Student: What chemical problem does this site on the Brevundimonas twitching motility protein PilT pose for an antibody Fv?

Tutor: Its helices and loops set acidic and basic side chains beside hydrophobic ones. A binder has to cover the greasy patches while giving polar partners to any charges it shields from water. All the structures and binding outcomes we discuss are computer predictions, not measurements.

Student: The target sequence is: MRLLLDTHVFIWAMGQVERLPDYVSDAIGDPDNEVWLSAASIYEIEYKRERDPLLRRLPGDLIPAADALPAEWLPINPRHALTAARLDRVHKDPWDRLIAAQAMVEGLIVVSVDPAMKAFGMETLW

The starting Fv is: VH: EVQLVQSGAEVKKPGESLKISCKGSGYKSPFATIHWVRQAPGQRLEWMGSISTITSITAYNQKFKDRFVFSLDTSVSTAYLQISSLKAEDTAVYYCARYKSMSHVYWGQGTTVTVSS VL: DIQMTQSPSSVSASVGDRVTITCSASQGIDDSLNWYQQKPGKAPKLLIYHATSLKSGVPSRFSGSGSGTDFTLTISSLQPEDFATYYCQYLDLGSATFGGGTKLEIK

Modelled complex:
């Protein structure tokens, strides 16, 4: 499988592994799977950190902390941004829109519990 | 079979330090969270905090953030709880628990700590 | 911080009785609630996770119900090995809170 973690799954994989179903954590750890982390998730976490007590507990530098995961960074390119901007306007969170757009453009399965990802017609793992 | 084996009982005086070990074995996935829980005699279970076995990211119960330190040595599959400046109220049984998921949790046998003058 | 209020603090019952233990959260926690059994001198043992899911190997006389703020552990027909202390636990996002416990004693 070729997986893209949403921001919540990324956070849980870093520090709250018990929040993941066994089959999700097994998929992330499987060397036959590609696992991607969106650059949008870093932006989302850092933007929200001041207002969210949970996010304030995360390390100040998330990039080295995330390098321990068996995953690779997926940068945001102009095609991702354009696709995100054109998504159905019912889902307003710009970071979730970027993650969904990246998954559409790159042909990735989104690892997410959020029903909005399924509502976009995305293939999801949860 | 997953097992967590904790270090033996400790008898200490106030002001001393100790380090409890929690050695894990029998698991395939490195993905887990180690939780530390204490139980004073006759009292309820009290969550102290947690540490990721992958990232070493910690979360502390605010009550325990000053004198209690969680750490890992992955080369020997061991988690540690270090307690400094021991007080009589630190007398308790200390447990480690390894959560792979909510349905797959494994507990150490507990380490009894007695702090007395 | 989320507070967990567990009741009763103790209950005396006979083998074969039906026992109900409740746990209330100070705010909504969806299904982020576990039930543990603890016998003297032993580590806690998981019974129920995600409020209603029975841990593999746990007898079917144990069941959990509830969501949001109010949760119940039910033992449908007590057996001699069920006399223990029971704890609810909120666990989410690497943070946890235990209830005060319910001591279940033989009558």
């Amino acid at each position: 499988m070729r997986l893209l973690l949403d921001t919540h799954v990324f956070i849980w994989a870093m520090g709250q592994v018990e929040r993941l179903p066994d089959y999700v954590s097994d998929a992330i750890g499987d060397p036959d799977n590609e696992v991607w982390l969106s650059a949008a998730s870093i932006y989302e976490i850092e933007y929200k950190r001041e207002r969210d007590p949970l996010l304030r507990r995360l390390p100040g530098d998330l990039i080295p902390a995330a390098d321990a995961l068996p995953a690779e960074w997926l940068p945001i390119n102009p095609r991702h941004a354009l696709t995100a901007a054109r998504l159905d306007r019912v889902h307003k969170d710009p970071w979730d829109r970027l993650i969904a757009a990246q998954a559409m453009v790159e042909g990735l399965i989104v690892v997410s519990v959020d029903p909005a990802m399924k509502a976009f017609g995305m293939e999801t793992l949860w | 079979e997953v097992q967590l084996v904790q270090s033996g009982a400790e008898v200490k005086k106030p002001g001393e330090s100790l380090k409890i070990s929690c050695k894990g074995s029998g698991y395939k996935s490195p993905f887990a969270t180690i939780h530390w829980v204490r139980q004073a005699p006759g009292q309820r279970l009290e969550w102290m905090g947690s540490i990721s076995t992958i990232t070493s990211i910690t979360a502390y119960n605010q009550k325990f953030k000053d004198r209690f330190v969680f750490s890992l040595d992955t080369s020997v599959s061991t988690a540690y709880l270090q307690i400094s400046s021991l007080k009589a109220e630190d007398t308790a049984v200390y447990y480690c628990a390894r959560y792979k998921s909510m349905s797959h949790v494994y507990w150490g046998q507990g380490t009894t700590v007695t702090v007395s003058s | 911080d989320i507070q967990m209020t567990q009741s009763p603090s103790s209950v005396s019952a006979s083998v074969g009785d039906r026992v109900t233990i409740t746990c209330s959260a100070s705010q909504g926690i969806d299904d982020s609630l576990n039930w543990y059994q603890q016998k003297p001198g032993k580590a806690p043992k998981l019974l129920i996770y995600h409020a209603t899911s029975l841990k593999s190997g746990v007898p079917s006389r144990f069941s959990g119900s509830g969501s949001g703020t109010d949760f119940t552990l039910t033992i449908s027909s007590l057996q001699p090995e069920d006399f223990a202390t029971y704890y609810c636990q909120y666990l989410d996002l690497g943070s946890a809170t235990f209830g005060g416990g319910t001591k279940l004693e033989i009558k």

Numbering is sequential along each chain. H: and L: mark the antibody's heavy and light chains, and target residues have no prefix. What does H:T33S do in CDR-H1?

Tutor: It is predicted to be harmless, with no real gain, so the start remains the incumbent, our best design so far. Threonine hydrogen-bonds to E18 and the backbone of V17. Serine keeps only the E18 bond, suggesting that the other is dispensable.

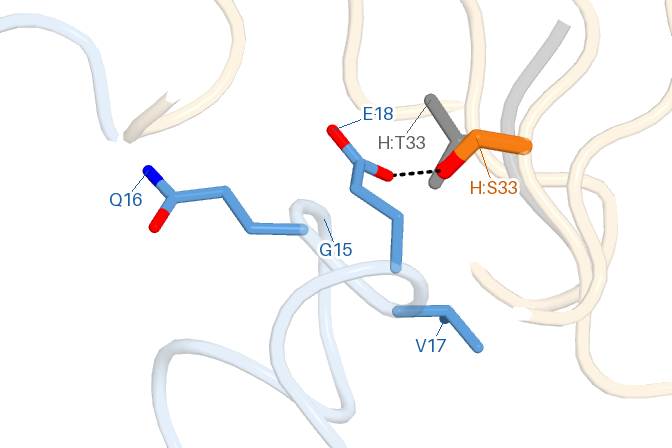
H:T33S near G15, Q16, V17 and E18, with the old side chain gray, the new one orange and target residues blue. Each close-up shows one of several predicted models, with close polar atoms joined by dashes; only those that persist from model to model count as bonds in the text.

Student: What about H:M102Y in CDR-H3?

Tutor: That mutant ranks lower. Methionine lies against E18, and their backbones share a hydrogen bond. Tyrosine touches E18 and R19 but loses that bond, perhaps because its rigid ring fits less easily.

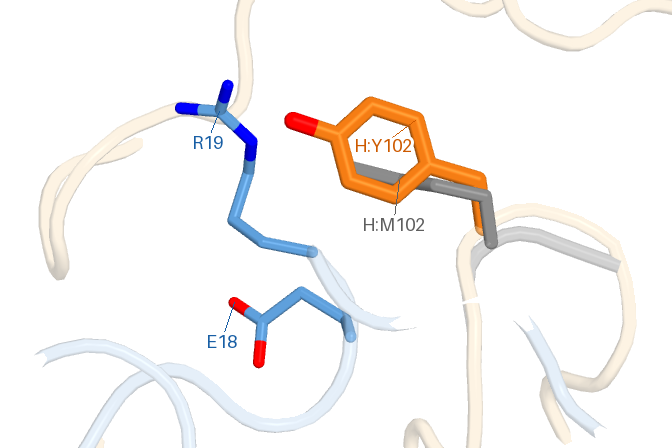
H:M102Y beside E18 and R19.

Student: And H:T33I together with H:Y99L in CDR-H3?

Tutor: The pair is predicted to be very harmful. Originally H:T33 hydrogen-bonds to E18 and V17, while H:Y99 rests against E18. The mutant cannot be placed reliably, so its contacts are unknown. Surrounding a carboxylate with purely hydrocarbon side chains could be costly, but neither mutation can be blamed alone.

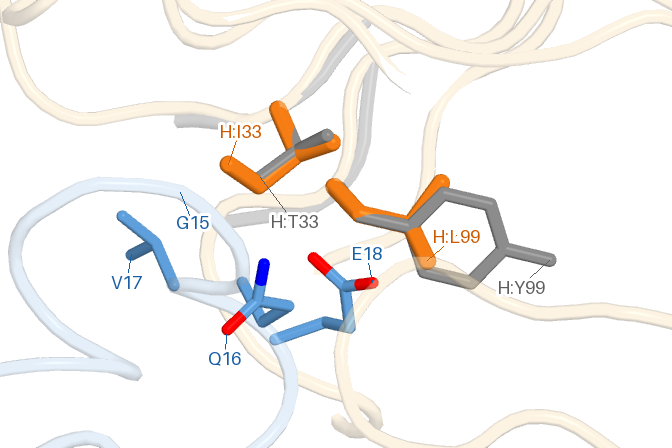
H:T33I and H:Y99L laid onto the earlier design's pose, near G15, Q16, V17 and E18.

Student: How does L:L91N fare in CDR-L3?

Tutor: It ranks higher and becomes the incumbent. Leucine only grazes E18, whereas asparagine hydrogen-bonds to Q16, in a target loop. An amide seems to suit this polar spot, even though H:F31 loses contact with L69.

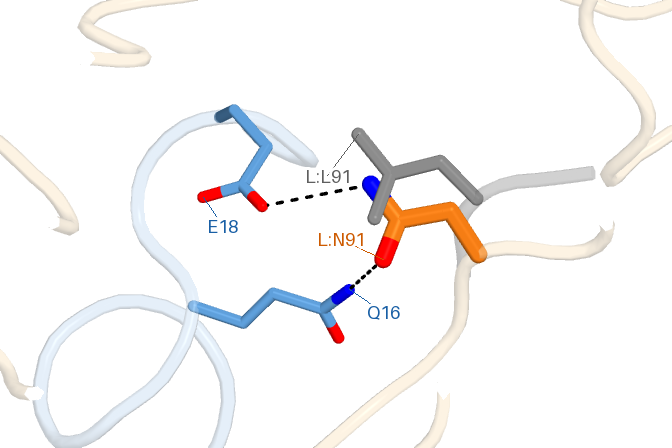
L:L91N beside Q16 and E18.

Student: What happens with H:S101T in CDR-H3?

Tutor: The modelled interaction gets much weaker. Serine hydrogen-bonds to D22, on a target helix. Threonine merely rests against it, and H:H104 also loses its bond to D22. The added methyl probably disturbs a tight polar arrangement, and new contacts from H:F31 to S25 and H:M102 to R19 do not compensate.

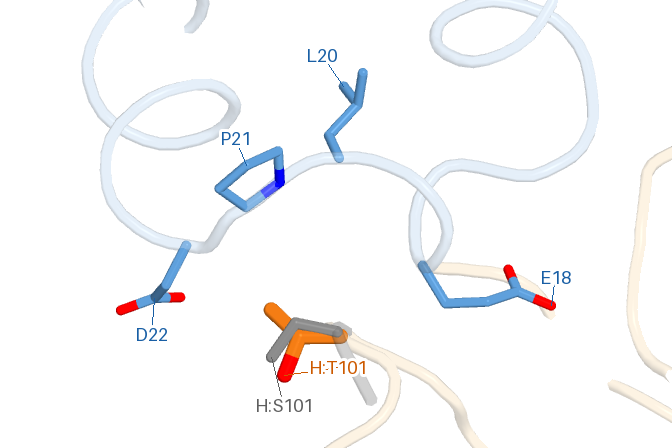
H:S101T with E18, L20, P21 and D22.

Student: And next door, H:K100T?

Tutor: This is a poorer predicted binder. Lysine forms salt bridges with D22 and D26. Short, neutral threonine only brushes D22 and nearby residues. Lost charge pairing is the likely cost, although H:M102 gains a backbone bond to E18.

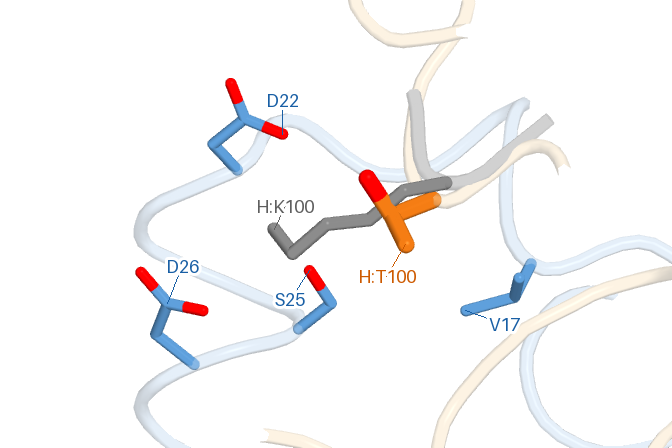
H:K100T with V17, D22, S25 and D26.

Student: What does H:I57V do in CDR-H2?

Tutor: It ranks about level, and the incumbent stays. Valine keeps isoleucine's contacts with M14 and P59 and adds G15, while contacts around H:F31 and H:I54 shift. Either branched hydrophobic residue appears adequate.

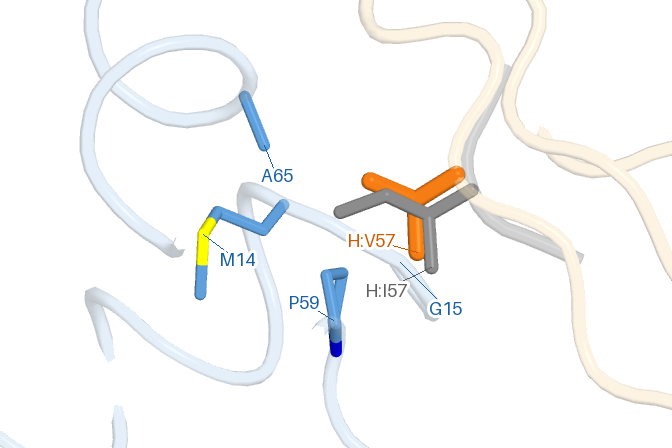
H:I57V with M14, G15, P59 and A65.

Student: How about H:M102K?

Tutor: It is predicted to bind far more weakly. Lysine might seem a natural partner for E18, yet it forms no salt bridge and keeps little of methionine's contact. L:N91 and L:L93 also lose their hydrogen bonds to Q16, though L:L93 gains one to R57. The position may need a snug fit more than an opposite charge.

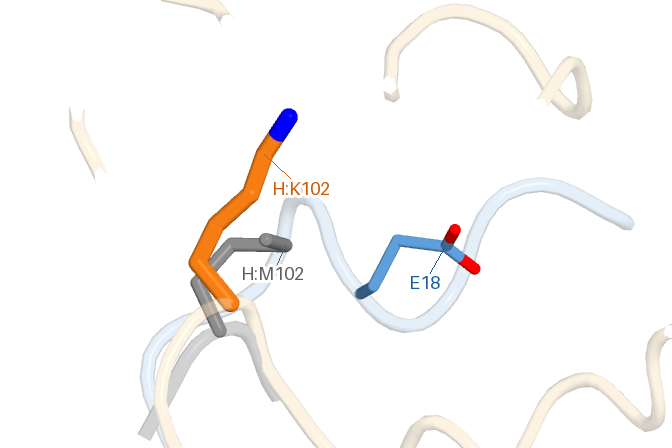
H:M102K beside E18.

Student: What comes of L:Y90M in CDR-L3?

Tutor: The modelled interaction gets stronger, making this the incumbent. Tyrosine scarcely reaches L54, and methionine has no consistent target contact, so direct contacts do not explain it. The effect may be indirect, since L:N91 now lies against E18 and H:M102 gains its backbone bond to E18.

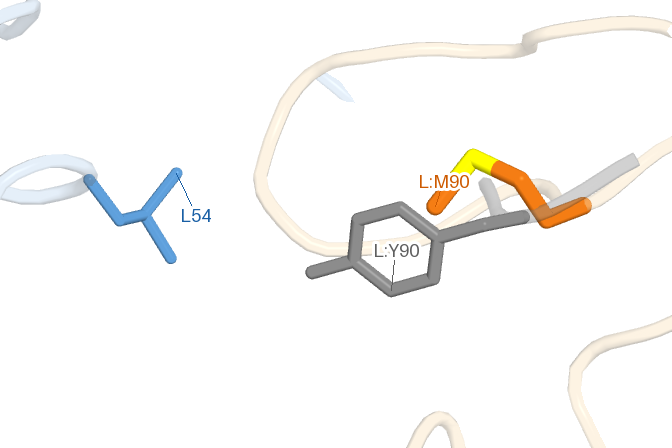
L:Y90M with L54.

Student: And H:S101Y?

Tutor: It ranks far lower. Tyrosine spreads over D22, S25 and D26 and hydrogen-bonds to D26, but serine's bond to D22 disappears. So do the H:K100 salt bridge and H:H104 hydrogen bond to that aspartate. As with threonine, extra bulk seems to disrupt the network around D22.

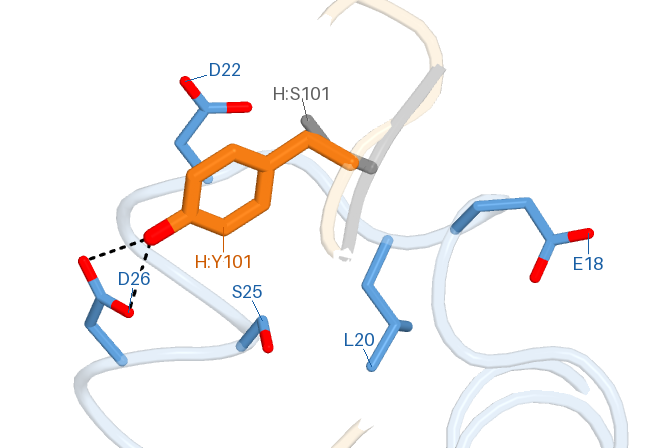
H:S101Y with E18, L20, D22, S25 and D26.

Student: What about H:H104K, also in CDR-H3?

Tutor: Predicted binding is essentially unchanged, so it is not carried forward. Histidine touches and hydrogen-bonds to D22, while lysine touches it and forms a salt bridge. Either kind of polar partner seems to serve.

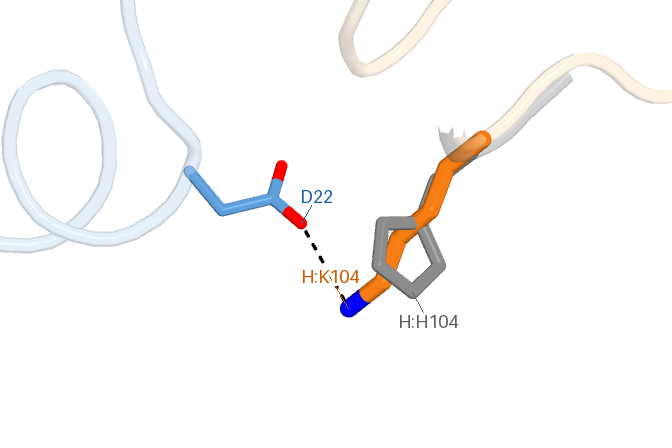
H:H104K beside D22.

Student: What do L:D92E and L:G94L do together in CDR-L3?

Tutor: They give a better predicted binder, which takes over as incumbent. L:D92 pairs with R19, whereas the longer glutamate pairs with R57 and hydrogen-bonds to Q16 through its backbone. L:G94 has a backbone bond to Q16, which leucine trades for contact with G15, R57 and L58. L:L93 also reaches I11, while H:T33 loses its V17 bond and L:S32 its R19 bond. Added hydrophobic burial and the new charge pairing could both help, but their shares cannot be separated.

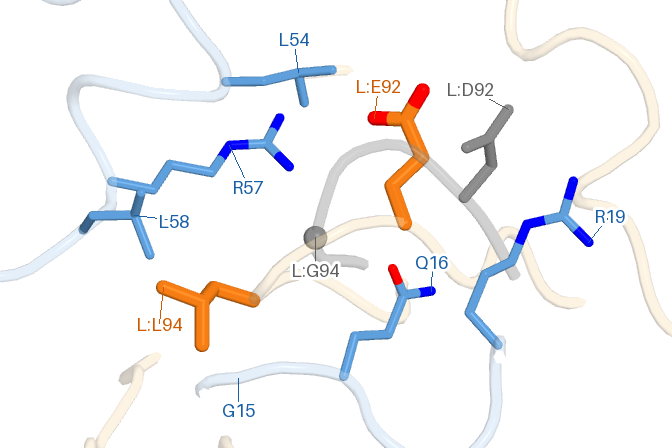
L:D92E and L:G94L with G15, Q16, R19, L54, R57 and L58.

Student: And between those two, L:L93W?

Tutor: That mutation is predicted to be strongly harmful. Leucine nestles against I11, G15 and L58, with backbone bonds to Q16 and R57. Tryptophan reaches M14 and P59 but loses I11 and both bonds. H:T33 and H:H35 also let go of E18, suggesting that the large ring shifts the wider interface.

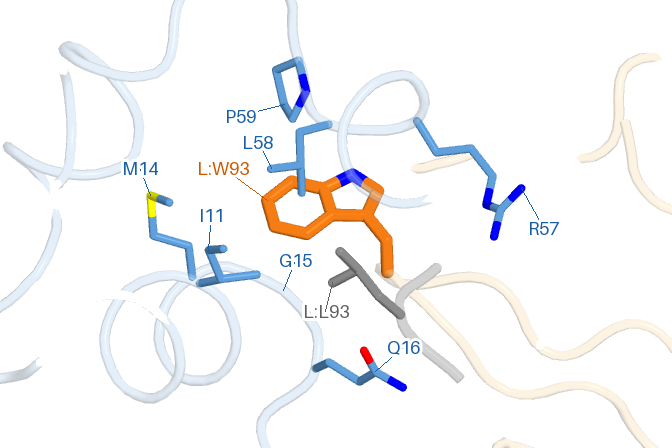
L:L93W with I11, M14, G15, Q16, R57, L58 and P59.

Student: How does H:I54L in CDR-H2 fare alongside H:M102E?

Tutor: The mutant ranks much lower. H:I54 sits against L69, while leucine only skims that patch, and H:T55 and H:I57 lose A65. Glutamate keeps methionine's side-chain contact and backbone bond with E18 and adds a salt bridge to R19. Looser hydrophobic contact or an acid placed beside E18 could be responsible, but neither mutation is tested alone.

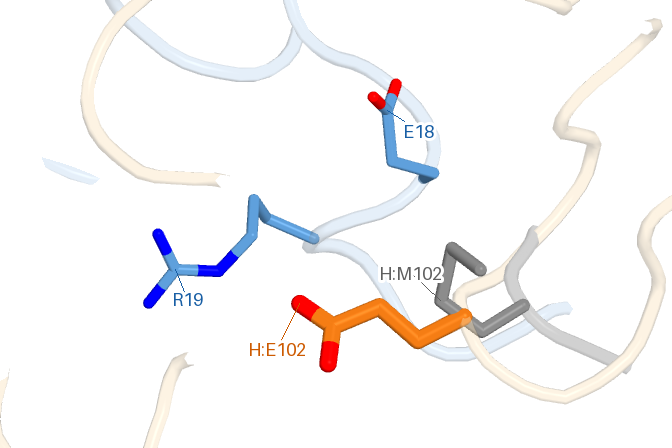
H:M102E beside E18 and R19.

Student: Which design is best overall?

Tutor: The one carrying L:Y90M, L:L91N, L:D92E and L:G94L, all in CDR-L3, with the heavy chain unchanged. It ranks far higher than the start, and its interface is confidently predicted.

Its sequence is: VH: EVQLVQSGAEVKKPGESLKISCKGSGYKSPFATIHWVRQAPGQRLEWMGSISTITSITAYNQKFKDRFVFSLDTSVSTAYLQISSLKAEDTAVYYCARYKSMSHVYWGQGTTVTVSS VL: DIQMTQSPSSVSASVGDRVTITCSASQGIDDSLNWYQQKPGKAPKLLIYHATSLKSGVPSRFSGSGSGTDFTLTISSLQPEDFATYYCQMNELLSATFGGGTKLEIK

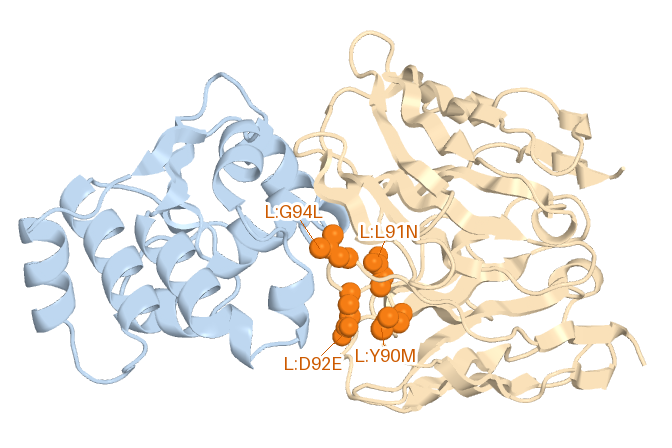
The whole final complex, with the target pale blue, the binder pale orange and side chains that differ from the start as orange spheres.

Student: So what does this target want from a binder?

Tutor: The predictions favor well-fitted polar partners for its acids. D22 and D26 take a long cation at H:K100, and D22 also takes a small hydroxyl at H:S101 and histidine or lysine at position H:104. E18 takes hydrogen bonds from H:H35 and threonine or serine at H:33, with H:Y99 and the flexible, neutral H:M102 alongside.

In CDR-L3, they favor methionine at L:90, an amide at L:91 for Q16 and E18, and leucine at L:93. Glutamate at L:92 and leucine at L:94 are favored as a pair near R57 and L58. H:F31, H:I54, H:T55 and isoleucine or valine at H:57 cover the hydrophobic surface around V17, L69, M14 and P59.

They argue against enlarging H:S101 or L:L93, removing the charge of H:K100, putting tyrosine or lysine at H:102, and the paired mutations H:T33I with H:Y99L and H:I54L with H:M102E. In these models, a new contact seldom pays if it breaks the hydrogen bonds around Q16, E18 or D22.